# Side-chain substitutions in a nanobody directed at a protein-tyrosine phosphatase

Target, a protein-tyrosine phosphatase sequence from Propionicimonas: MKTKPLVLVVCTGNVCRSPVAEYLFRAELPDLPIEFASAGTDAMPDQEIDPKMAALLSRRGIDSSDFRSRWLTGAMPLSADLILTAASTHRATVTRISPPLLHRTLTLKQLARYAPEILTERPPSDFGSRIDWIVRSLPRARSRSIRDGSDSIEDPIGKSQRTYESVFTEVERAVMAISELLRTR

Starting binder, a nanobody (VHH): QVQLVESGGGLVQAGGSLRLSCAASGFTFSDNQMRWYRQAPGKEREWVAAINTGLGNTYYADSVKGRFTISRDNAKNTVYLQMNSLKPEDTAVYYCNVAKQSLTRPSKYYWGQGTQVTVSA

Co-folded model of the target and the binder:
């Protein structure tokens, strides 16, 4: 049916947290047959990525000038194989669209925290099966993982440069752990 | 074919109210962002308000916040703009617009023909 699995990242405005994750995933995983996209639960369309976030991506050699923001539609999460949210409130919003989405929706920090436990088992060699395998592993990983602190990443809009850098670092760390999960043989 | 038809414009005294309607057809109404724009003579078209027809989130330009309310009726494929406390500065042609987005392609925009709103001092 679809040629590639889709990973959808969701935050509020689709100008900070979710586009940063989207672009970091693409930069980290350029050759995997996985599509990455992002949307916002409360977004205006066609806005550029936040200038402070664009600058932080640029320091990583990542050009985000083609990014245009998107609002989250009811259809988007239904078409996604995995939904990663910046905060628990976004996860709740996605689940309200359709309750069965709960099984494949979690925060970036949750999946990053679960990744070591998921990787105690060998991933499938077929990338078409990789996302499904991750999703099926979530209940076990959840029961065996210890939460340490918040699973939400703060909205940096209207706050200091230091907050933007801290949020970027949190997103980056989660993306790196999840990218290892997506590419490990 | 996407079609947007605005109605409800007219002449009103300052402080008065009008309700604009935009009837939509040719697309799945409930998964879009519907918007109102306006264009005063000699000025560029400016955004006024938006609503996500699925989730129901609403957005307003600062110049109209608190005075204008955007709403929708998904059963009628219609978006409304309730305009209260109107000022002469609100005089413009008001346009309905739909943004149809894709996760992998640029958004496509469709415009109505506009409806004139005139606010007399």

Residues are numbered sequentially along each chain, not by an antibody scheme. The site centres on two target loops. One runs from Thr41 to Gln47, with the acidic Asp42 and Asp46 flanking Ala43, Met44 and Pro45; the other carries Ser69, Arg70 and Trp71. Beside them, strand residues Leu6, Leu8 and Ala37 and helix residues Met76 and Ser79 form a largely nonpolar patch.

All structures and outcomes here are computed predictions, made without laboratory measurement. Each variant is compared with the parent sequence, the best design up to that point.

## Asp31→Tyr

In the Asp31→Tyr variant, the predicted interaction with the target is weakened. The binder's Asp31, in CDR1, hydrogen-bonds to the backbone of target Gly74 and Ala75. A bulky phenol may be unable to replace the compact carboxylate there, although the variant yields no reliable bound structure to confirm this.

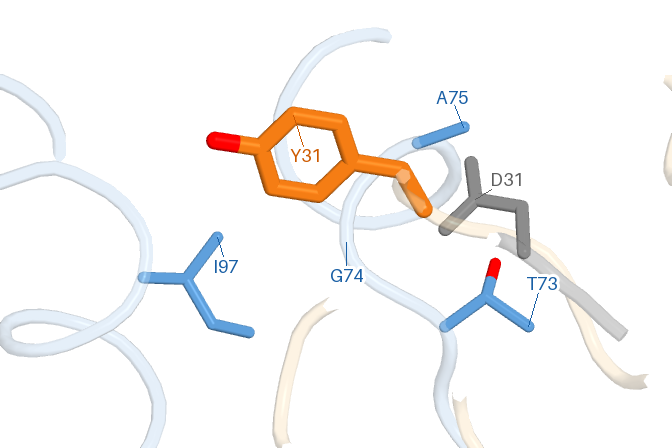
Asp31→Tyr near target Thr73, Gly74, Ala75 and Ile97, with the old side chain gray, the new one orange and target residues blue. Throughout, dashed lines are the polar contacts of just the one model drawn; the text follows the consensus of the predictions, so the two can differ.

## Tyr59→Ile and Tyr109→Val

Under Tyr59→Ile and Tyr109→Val, interaction with the target is expected to be essentially unaffected. In CDR2, Tyr59 hydrogen-bonds to target Asp42 and the Ala43 backbone and lies against Met44; isoleucine offers only nonpolar contact, with target Met44 and Trp71. In CDR3, valine loses the hydrogen bond from Tyr109 to target Asp46 and scarcely reaches that residue. Neither hydroxyl appears essential.

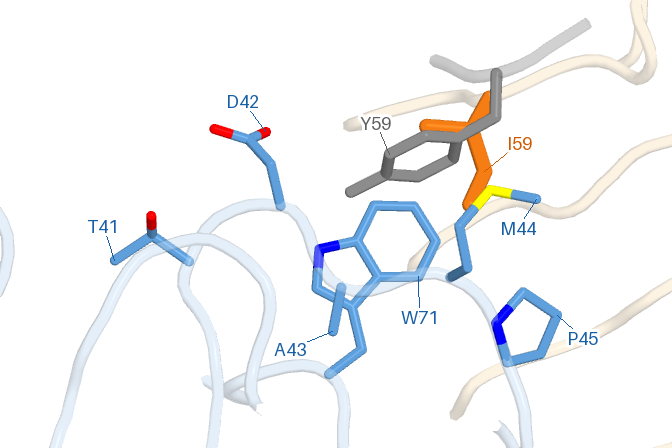
Tyr59→Ile beside target Asp42, Ala43, Met44 and Trp71.

## Ser102→Gly, Leu103→Lys and Ser107→Asn

The variant carrying these CDR3 substitutions loses predicted affinity. In the parent, the backbones of Ser102 and Leu103 hydrogen-bond to target Arg70, Leu103 rests on target Ala37 and Met76, and Ser107 bonds to target Asp46. Lysine would bring charge to a nonpolar patch and glycine could loosen the loop, but the variant's placement is uncertain and the effects cannot be separated.

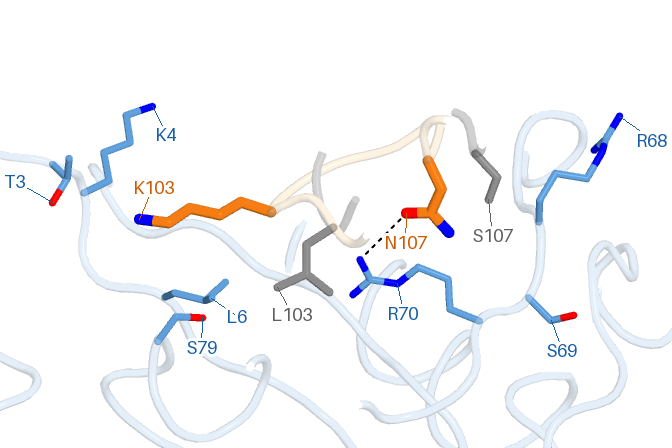
Leu103→Lys and Ser107→Asn, with target residues including Leu6, Arg70 and Ser79.

## Asn32→Phe, Gln33→His and Tyr109→His

Introduced together, these substitutions are roughly neutral for predicted binding. In CDR1, His33 lies against target Pro45 and Trp71 as glutamine does, while Phe32 finds no lasting contact where asparagine only grazes Trp71. His109 keeps the hydrogen bond to target Asp46. These similar roles may explain the tolerance, despite some contacts lost elsewhere.

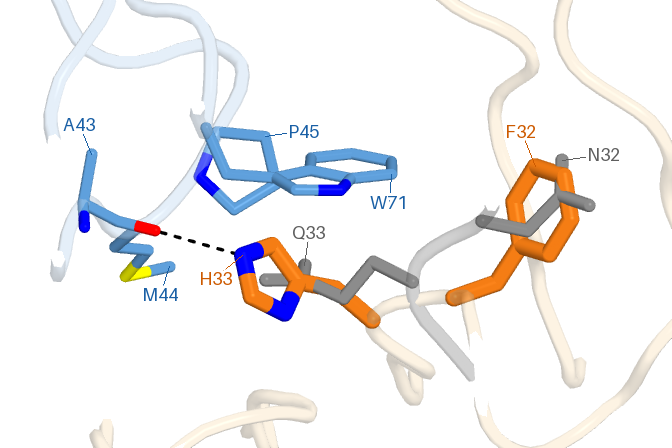
Gln33→His and Asn32→Phe near target Ala43, Met44, Pro45 and Trp71.

## Tyr59→Arg and Ser102→Thr

With Tyr59→Arg and Ser102→Thr, the modelled interaction is preserved. Arg59 replaces the tyrosine's hydrogen bond to target Asp42 with a salt bridge and a bond to its backbone, and lies along target Ala43, Met44 and Trp71. Thr102 retains the backbone bond to target Arg70. The binder's Asn57, however, loses its own bond to Asp42, so gains and losses may cancel.

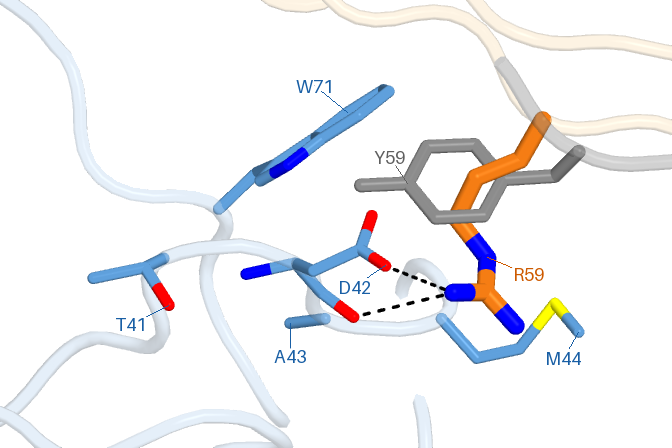
Tyr59→Arg beside target Asp42, Ala43, Met44 and Trp71.

## Leu55→Trp, Thr104→Val and Ser107→Gly

Under these substitutions, interaction with the target is predicted to be strongly disfavoured. The parent's Leu55, in CDR2, sits against target Leu72 and Ile97, where an indole may be too large. Glycine removes the Ser107 hydroxyl that bonds to target Asp46, while Thr104 only brushes target Glu35. No dependable complex emerges to distinguish these effects.

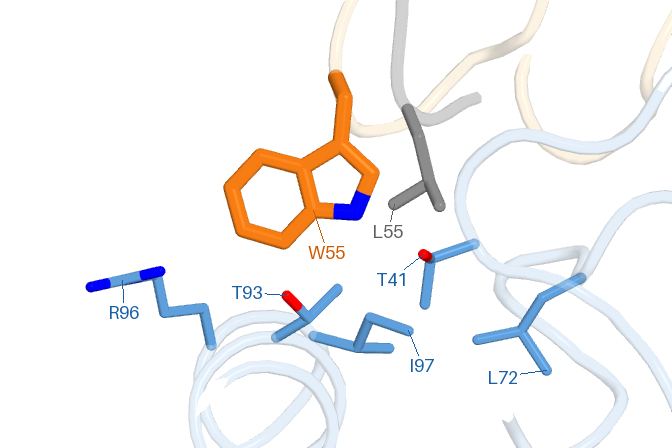
Leu55→Trp near target Leu72, Thr93, Arg96 and Ile97.

## Asn52→Asp and Thr104→Ile

The Asn52→Asp, Thr104→Ile variant loses much of its predicted affinity and has no well-defined bound position. The parent's Asn52, in CDR2, rests on target Trp71. Aspartate is similar in shape but adds negative charge against an aromatic ring and near an acidic loop, a plausible penalty. Isoleucine at the peripheral position 104 may also contribute.

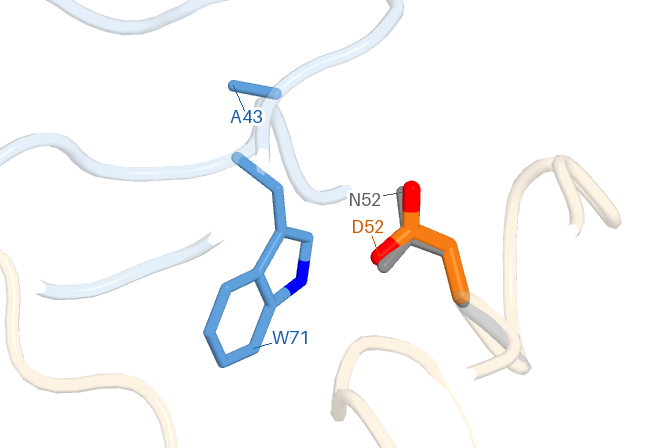
Asn52→Asp laid onto the parent's pose, with target Ala43 and Trp71.

## Gln33→Trp and Asn52→Arg

Introduced into this binder, Gln33→Trp and Asn52→Arg are an improvement for predicted binding. Trp33 keeps the glutamine's contacts with target Pro45 and Trp71, extends over Ala43 and Met44, and hydrogen-bonds to the Ala43 backbone. Arg52 exchanges contact with target Trp71 for a salt bridge to Asp42 and a bond to the Thr41 backbone.

The binder's Arg35 also engages target Met44 and Pro45, while its Leu55 leaves target Leu72 and Ile97. A broad ring and a positive charge both seem suited to this nonpolar yet acidic loop, though their shares are unknown. The variant becomes the parent sequence.

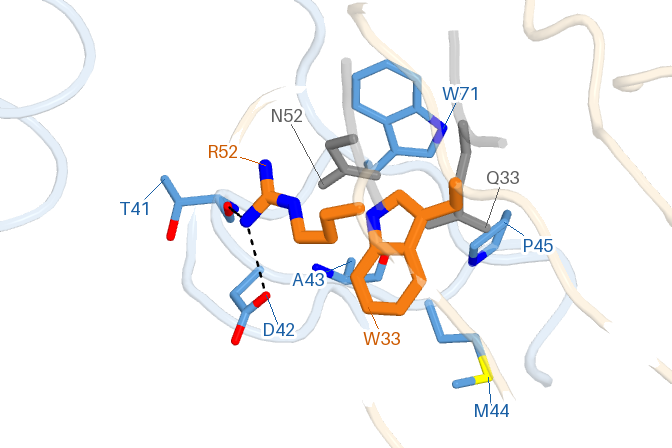
Gln33→Trp and Asn52→Arg with target Thr41 through Pro45 and Trp71.

## Trp33→Gln, Asn57→His and Leu103→Val

In this variant, the predicted interaction is greatly weakened, and no trustworthy arrangement is found. Reverting Trp33 removes the indole covering target Ala43, Met44, Pro45 and Trp71. Valine shortens a side chain that now reaches target Leu6, Leu8, Ala37 and Met76, while Asn57 has no stable contact to lose. Either reduction in nonpolar surface could matter.

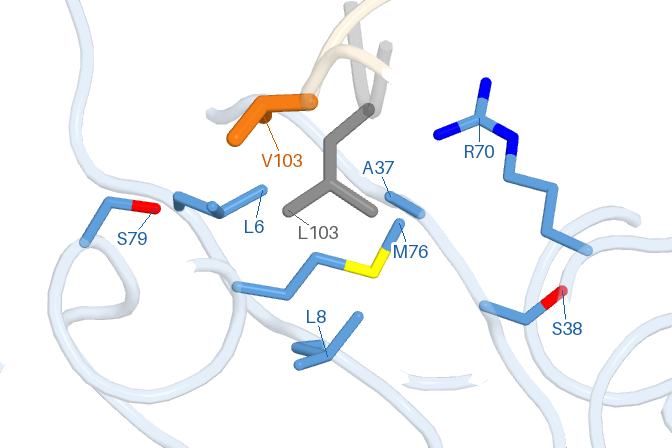
Leu103→Val among target Leu6, Leu8, Ala37, Arg70 and Met76.

## Asn57→His, Leu103→Val and Arg105→Glu

Under these substitutions, interaction with the target is predicted to be strongly favoured. His57, in CDR2, gains a hydrogen bond to target Asp42 as the binder's Tyr59 gives up its own and settles against target Met44. Val103 loses target Leu8 but keeps Leu6, Ala37 and Met76 and adds Arg70. The binder's Arg35 forms a salt bridge with target Asp46.

Glu105 makes no persistent contact, but replacing an arginine that grazes target Arg70 may relieve repulsion. The preceding variant shares His57 and Val103, so the contrast points to keeping Trp33, adding Glu105, or both. All three substitutions pass into the parent sequence.

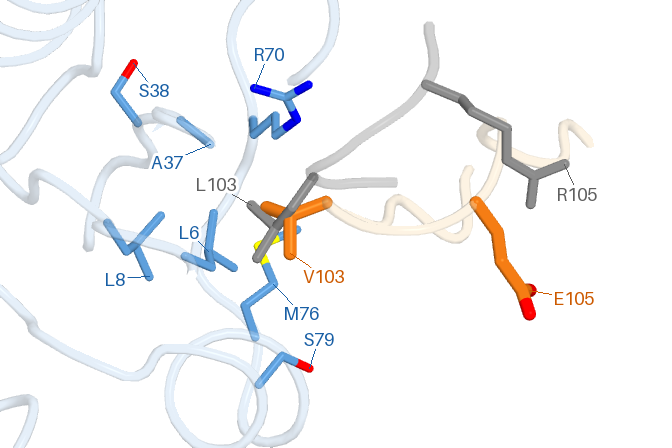
Leu103→Val and Arg105→Glu, with target residues including Leu6, Ala37, Arg70 and Met76.

## Asn32→His and Tyr109→Glu

The Asn32→His, Tyr109→Glu variant suffers a large loss of predicted affinity. His32 only skims target Trp71, on which asparagine now rests. Glu109 replaces a hydrogen bond to target Asp46 with a nearby like charge. Since valine and histidine are tolerated at 109 in earlier combinations, repulsion is a likelier cause than loss of the tyrosine, although His32 cannot be excluded.

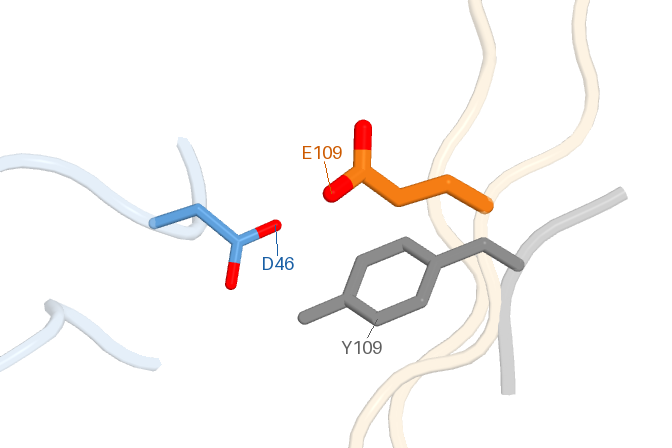
Tyr109→Glu beside target Asp46.

## Gln101→Tyr

On its own, Gln101→Tyr is a setback for predicted binding. Gln101, in CDR3, lies against target Pro45 and Arg70 and hydrogen-bonds to the backbone of Ser69 and Trp71. Tyrosine touches target Pro45, Trp71 and Thr73 but makes neither bond, and the binder's Ser102 loses its bond to target Arg70. Aromatic contact apparently cannot compensate for the amide.

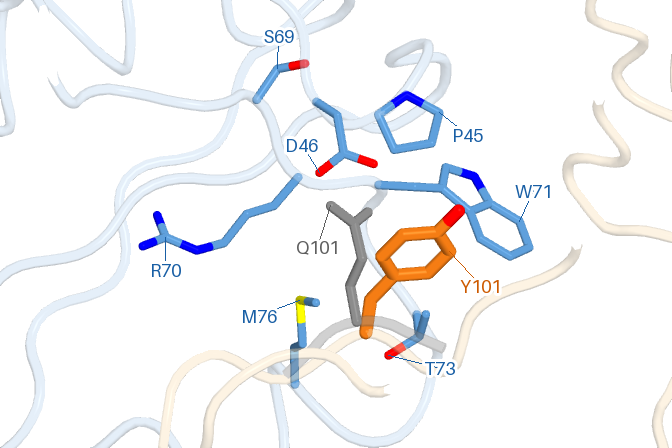
Gln101→Tyr among target Pro45, Ser69, Arg70, Trp71 and Thr73.

## Gln101→Asn

In the Gln101→Asn variant, the modelled interaction is severely weakened. Asparagine touches target Arg70 and Trp71 but loses the backbone hydrogen bonds and the contact with Pro45. The salt bridge from binder Arg35 to target Asp46 also disappears. Being one methylene shorter, this amide probably cannot reach its partners, so length seems to matter alongside chemistry.

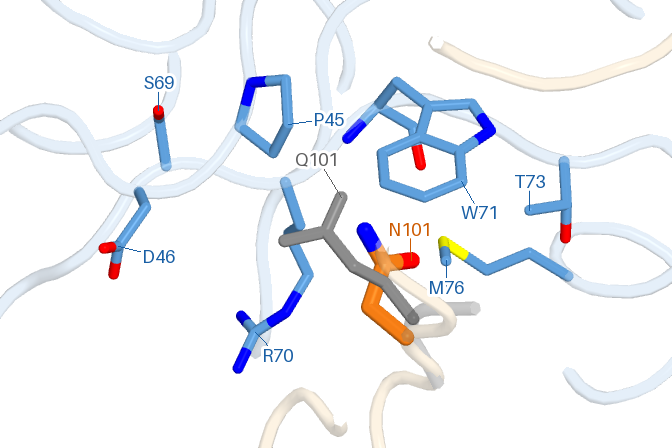
Gln101→Asn among target Pro45, Ser69, Arg70 and Trp71.

## Ser102→Gly

Under Ser102→Gly alone, interaction with the target is expected to be strongly disfavoured. The backbone hydrogen bond to target Arg70 disappears, as does the bond from neighbouring Gln101 to target Ser69. Glycine has the same backbone groups, and threonine keeps the Arg70 bond in an earlier variant, so a side chain here probably helps hold CDR3 in shape.

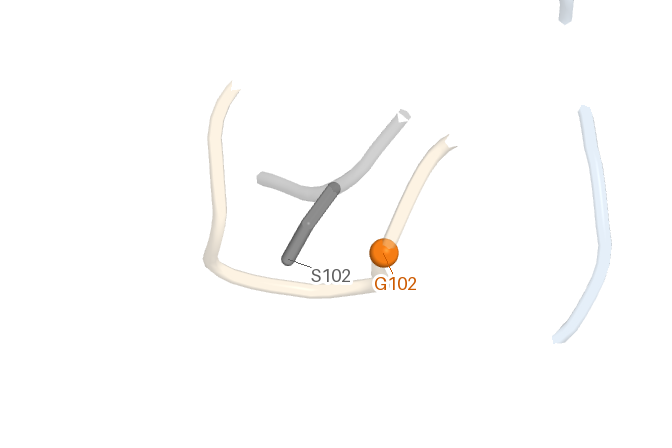
Ser102→Gly with the parent laid onto the variant's pose and no target residue near enough to be drawn.

## Tyr59→Leu

The Tyr59→Leu variant gains predicted affinity. By this stage the tyrosine's only steady contact is with target Met44, which leucine retains. An aliphatic side chain may fit the methionine better once the hydroxyl goes unused, but the contacts do not explain the gain: none is added, and binder Asn32 and Val103 lose contact with target Trp71 and Ala37, respectively. Leu59 joins the parent sequence.

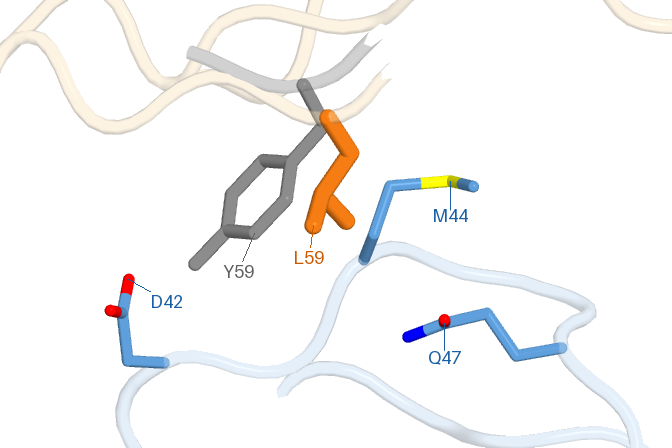
Tyr59→Leu near target Asp42, Met44 and Gln47.

## Leu55→Tyr, Gln101→Leu and Ser102→Glu

Introduced together, these substitutions are a major setback for predicted binding. Leucine cannot supply the side-chain hydrogen bonds that Gln101 makes to the target backbone, which fits the other replacements at 101. In this parent, Leu55 is marginal to target Asp42, and Ser102 to target Arg70 and Met76. The variant does not dock convincingly, so their contributions remain open.

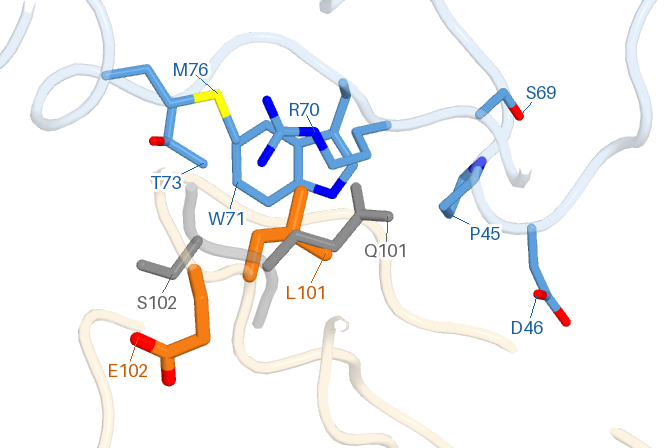
Gln101→Leu and Ser102→Glu, with target residues including Pro45, Ser69, Arg70 and Trp71.

## Ala50→Ser, Arg52→Lys and Leu59→Tyr

With these CDR2 substitutions, the predicted interaction is sharply weakened, and the bound geometry is unresolved. Ala50 and Leu59 both contact target Met44, and both replacements add polarity. Lysine keeps the charge but may not match the way Arg52 bridges target Asp42 and the Thr41 backbone while resting on Trp71. The loss cannot be assigned to one substitution.

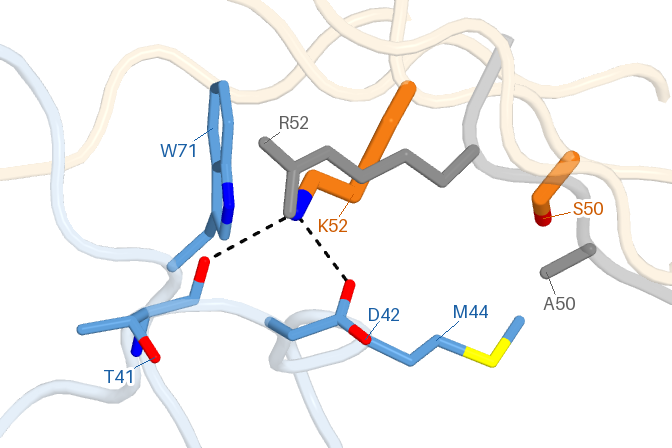
Arg52→Lys and Ala50→Ser near target Thr41, Asp42, Met44 and Trp71.

## Arg35→Leu and Leu55→Gln

Under Arg35→Leu and Leu55→Gln, interaction with the target is predicted to be disfavoured. Leu35, in CDR1, keeps contact with target Met44 but forfeits the arginine's salt bridge to Asp46 and hydrogen bond to the Pro45 backbone. Gln55 gains a bond to target Asp42, which leucine hardly reaches, but this apparently does not offset the loss.

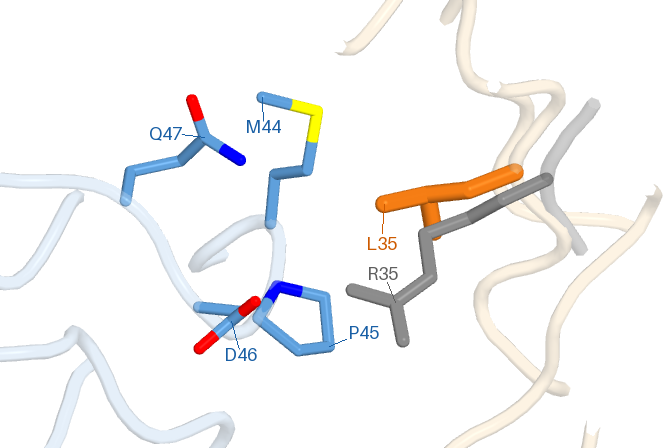
Arg35→Leu beside target Met44, Pro45, Asp46 and Gln47.

## The resulting design

The best design carries Gln33→Trp, Asn52→Arg, Asn57→His, Tyr59→Leu, Leu103→Val and Arg105→Glu. It is predicted to bind far better than the starting nanobody, through a confidently modelled interface.

Final binder: QVQLVESGGGLVQAGGSLRLSCAASGFTFSDNWMRWYRQAPGKEREWVAAIRTGLGHTLYADSVKGRFTISRDNAKNTVYLQMNSLKPEDTAVYYCNVAKQSVTEPSKYYWGQGTQVTVSA

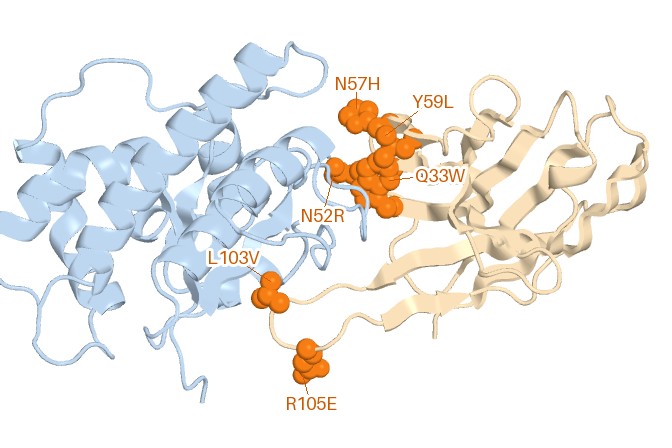
The final complex, with the target pale blue, the binder pale orange and side chains that differ from the start as orange spheres.

## What the target wants from a binder

The predictions favour positive charges and hydrogen-bond donors at the target's acidic loop: binder Arg52 and His57 at Asp42, and binder Arg35 and Tyr109 at Asp46. Between those acids they favour nonpolar cover, with the binder's broad Trp33 spanning target Ala43 to Pro45 and Trp71, and binder Trp47, Ala50 and Leu59 around target Met44.

In CDR3, the clearest preferences come from single substitutions: glutamine at 101, long enough to bond to the target backbone at Ser69 and Trp71, and serine over glycine at 102. A compact hydrophobic residue at 103 suits target Leu6 and Met76.

The predictions disfavour tyrosine in place of Asp31, at least in the starting binder. Less certainly, because the substitutions come in groups, they argue against acids at binder positions 52 and 109, lysine at 103, and removing the arginine at 35 or 52.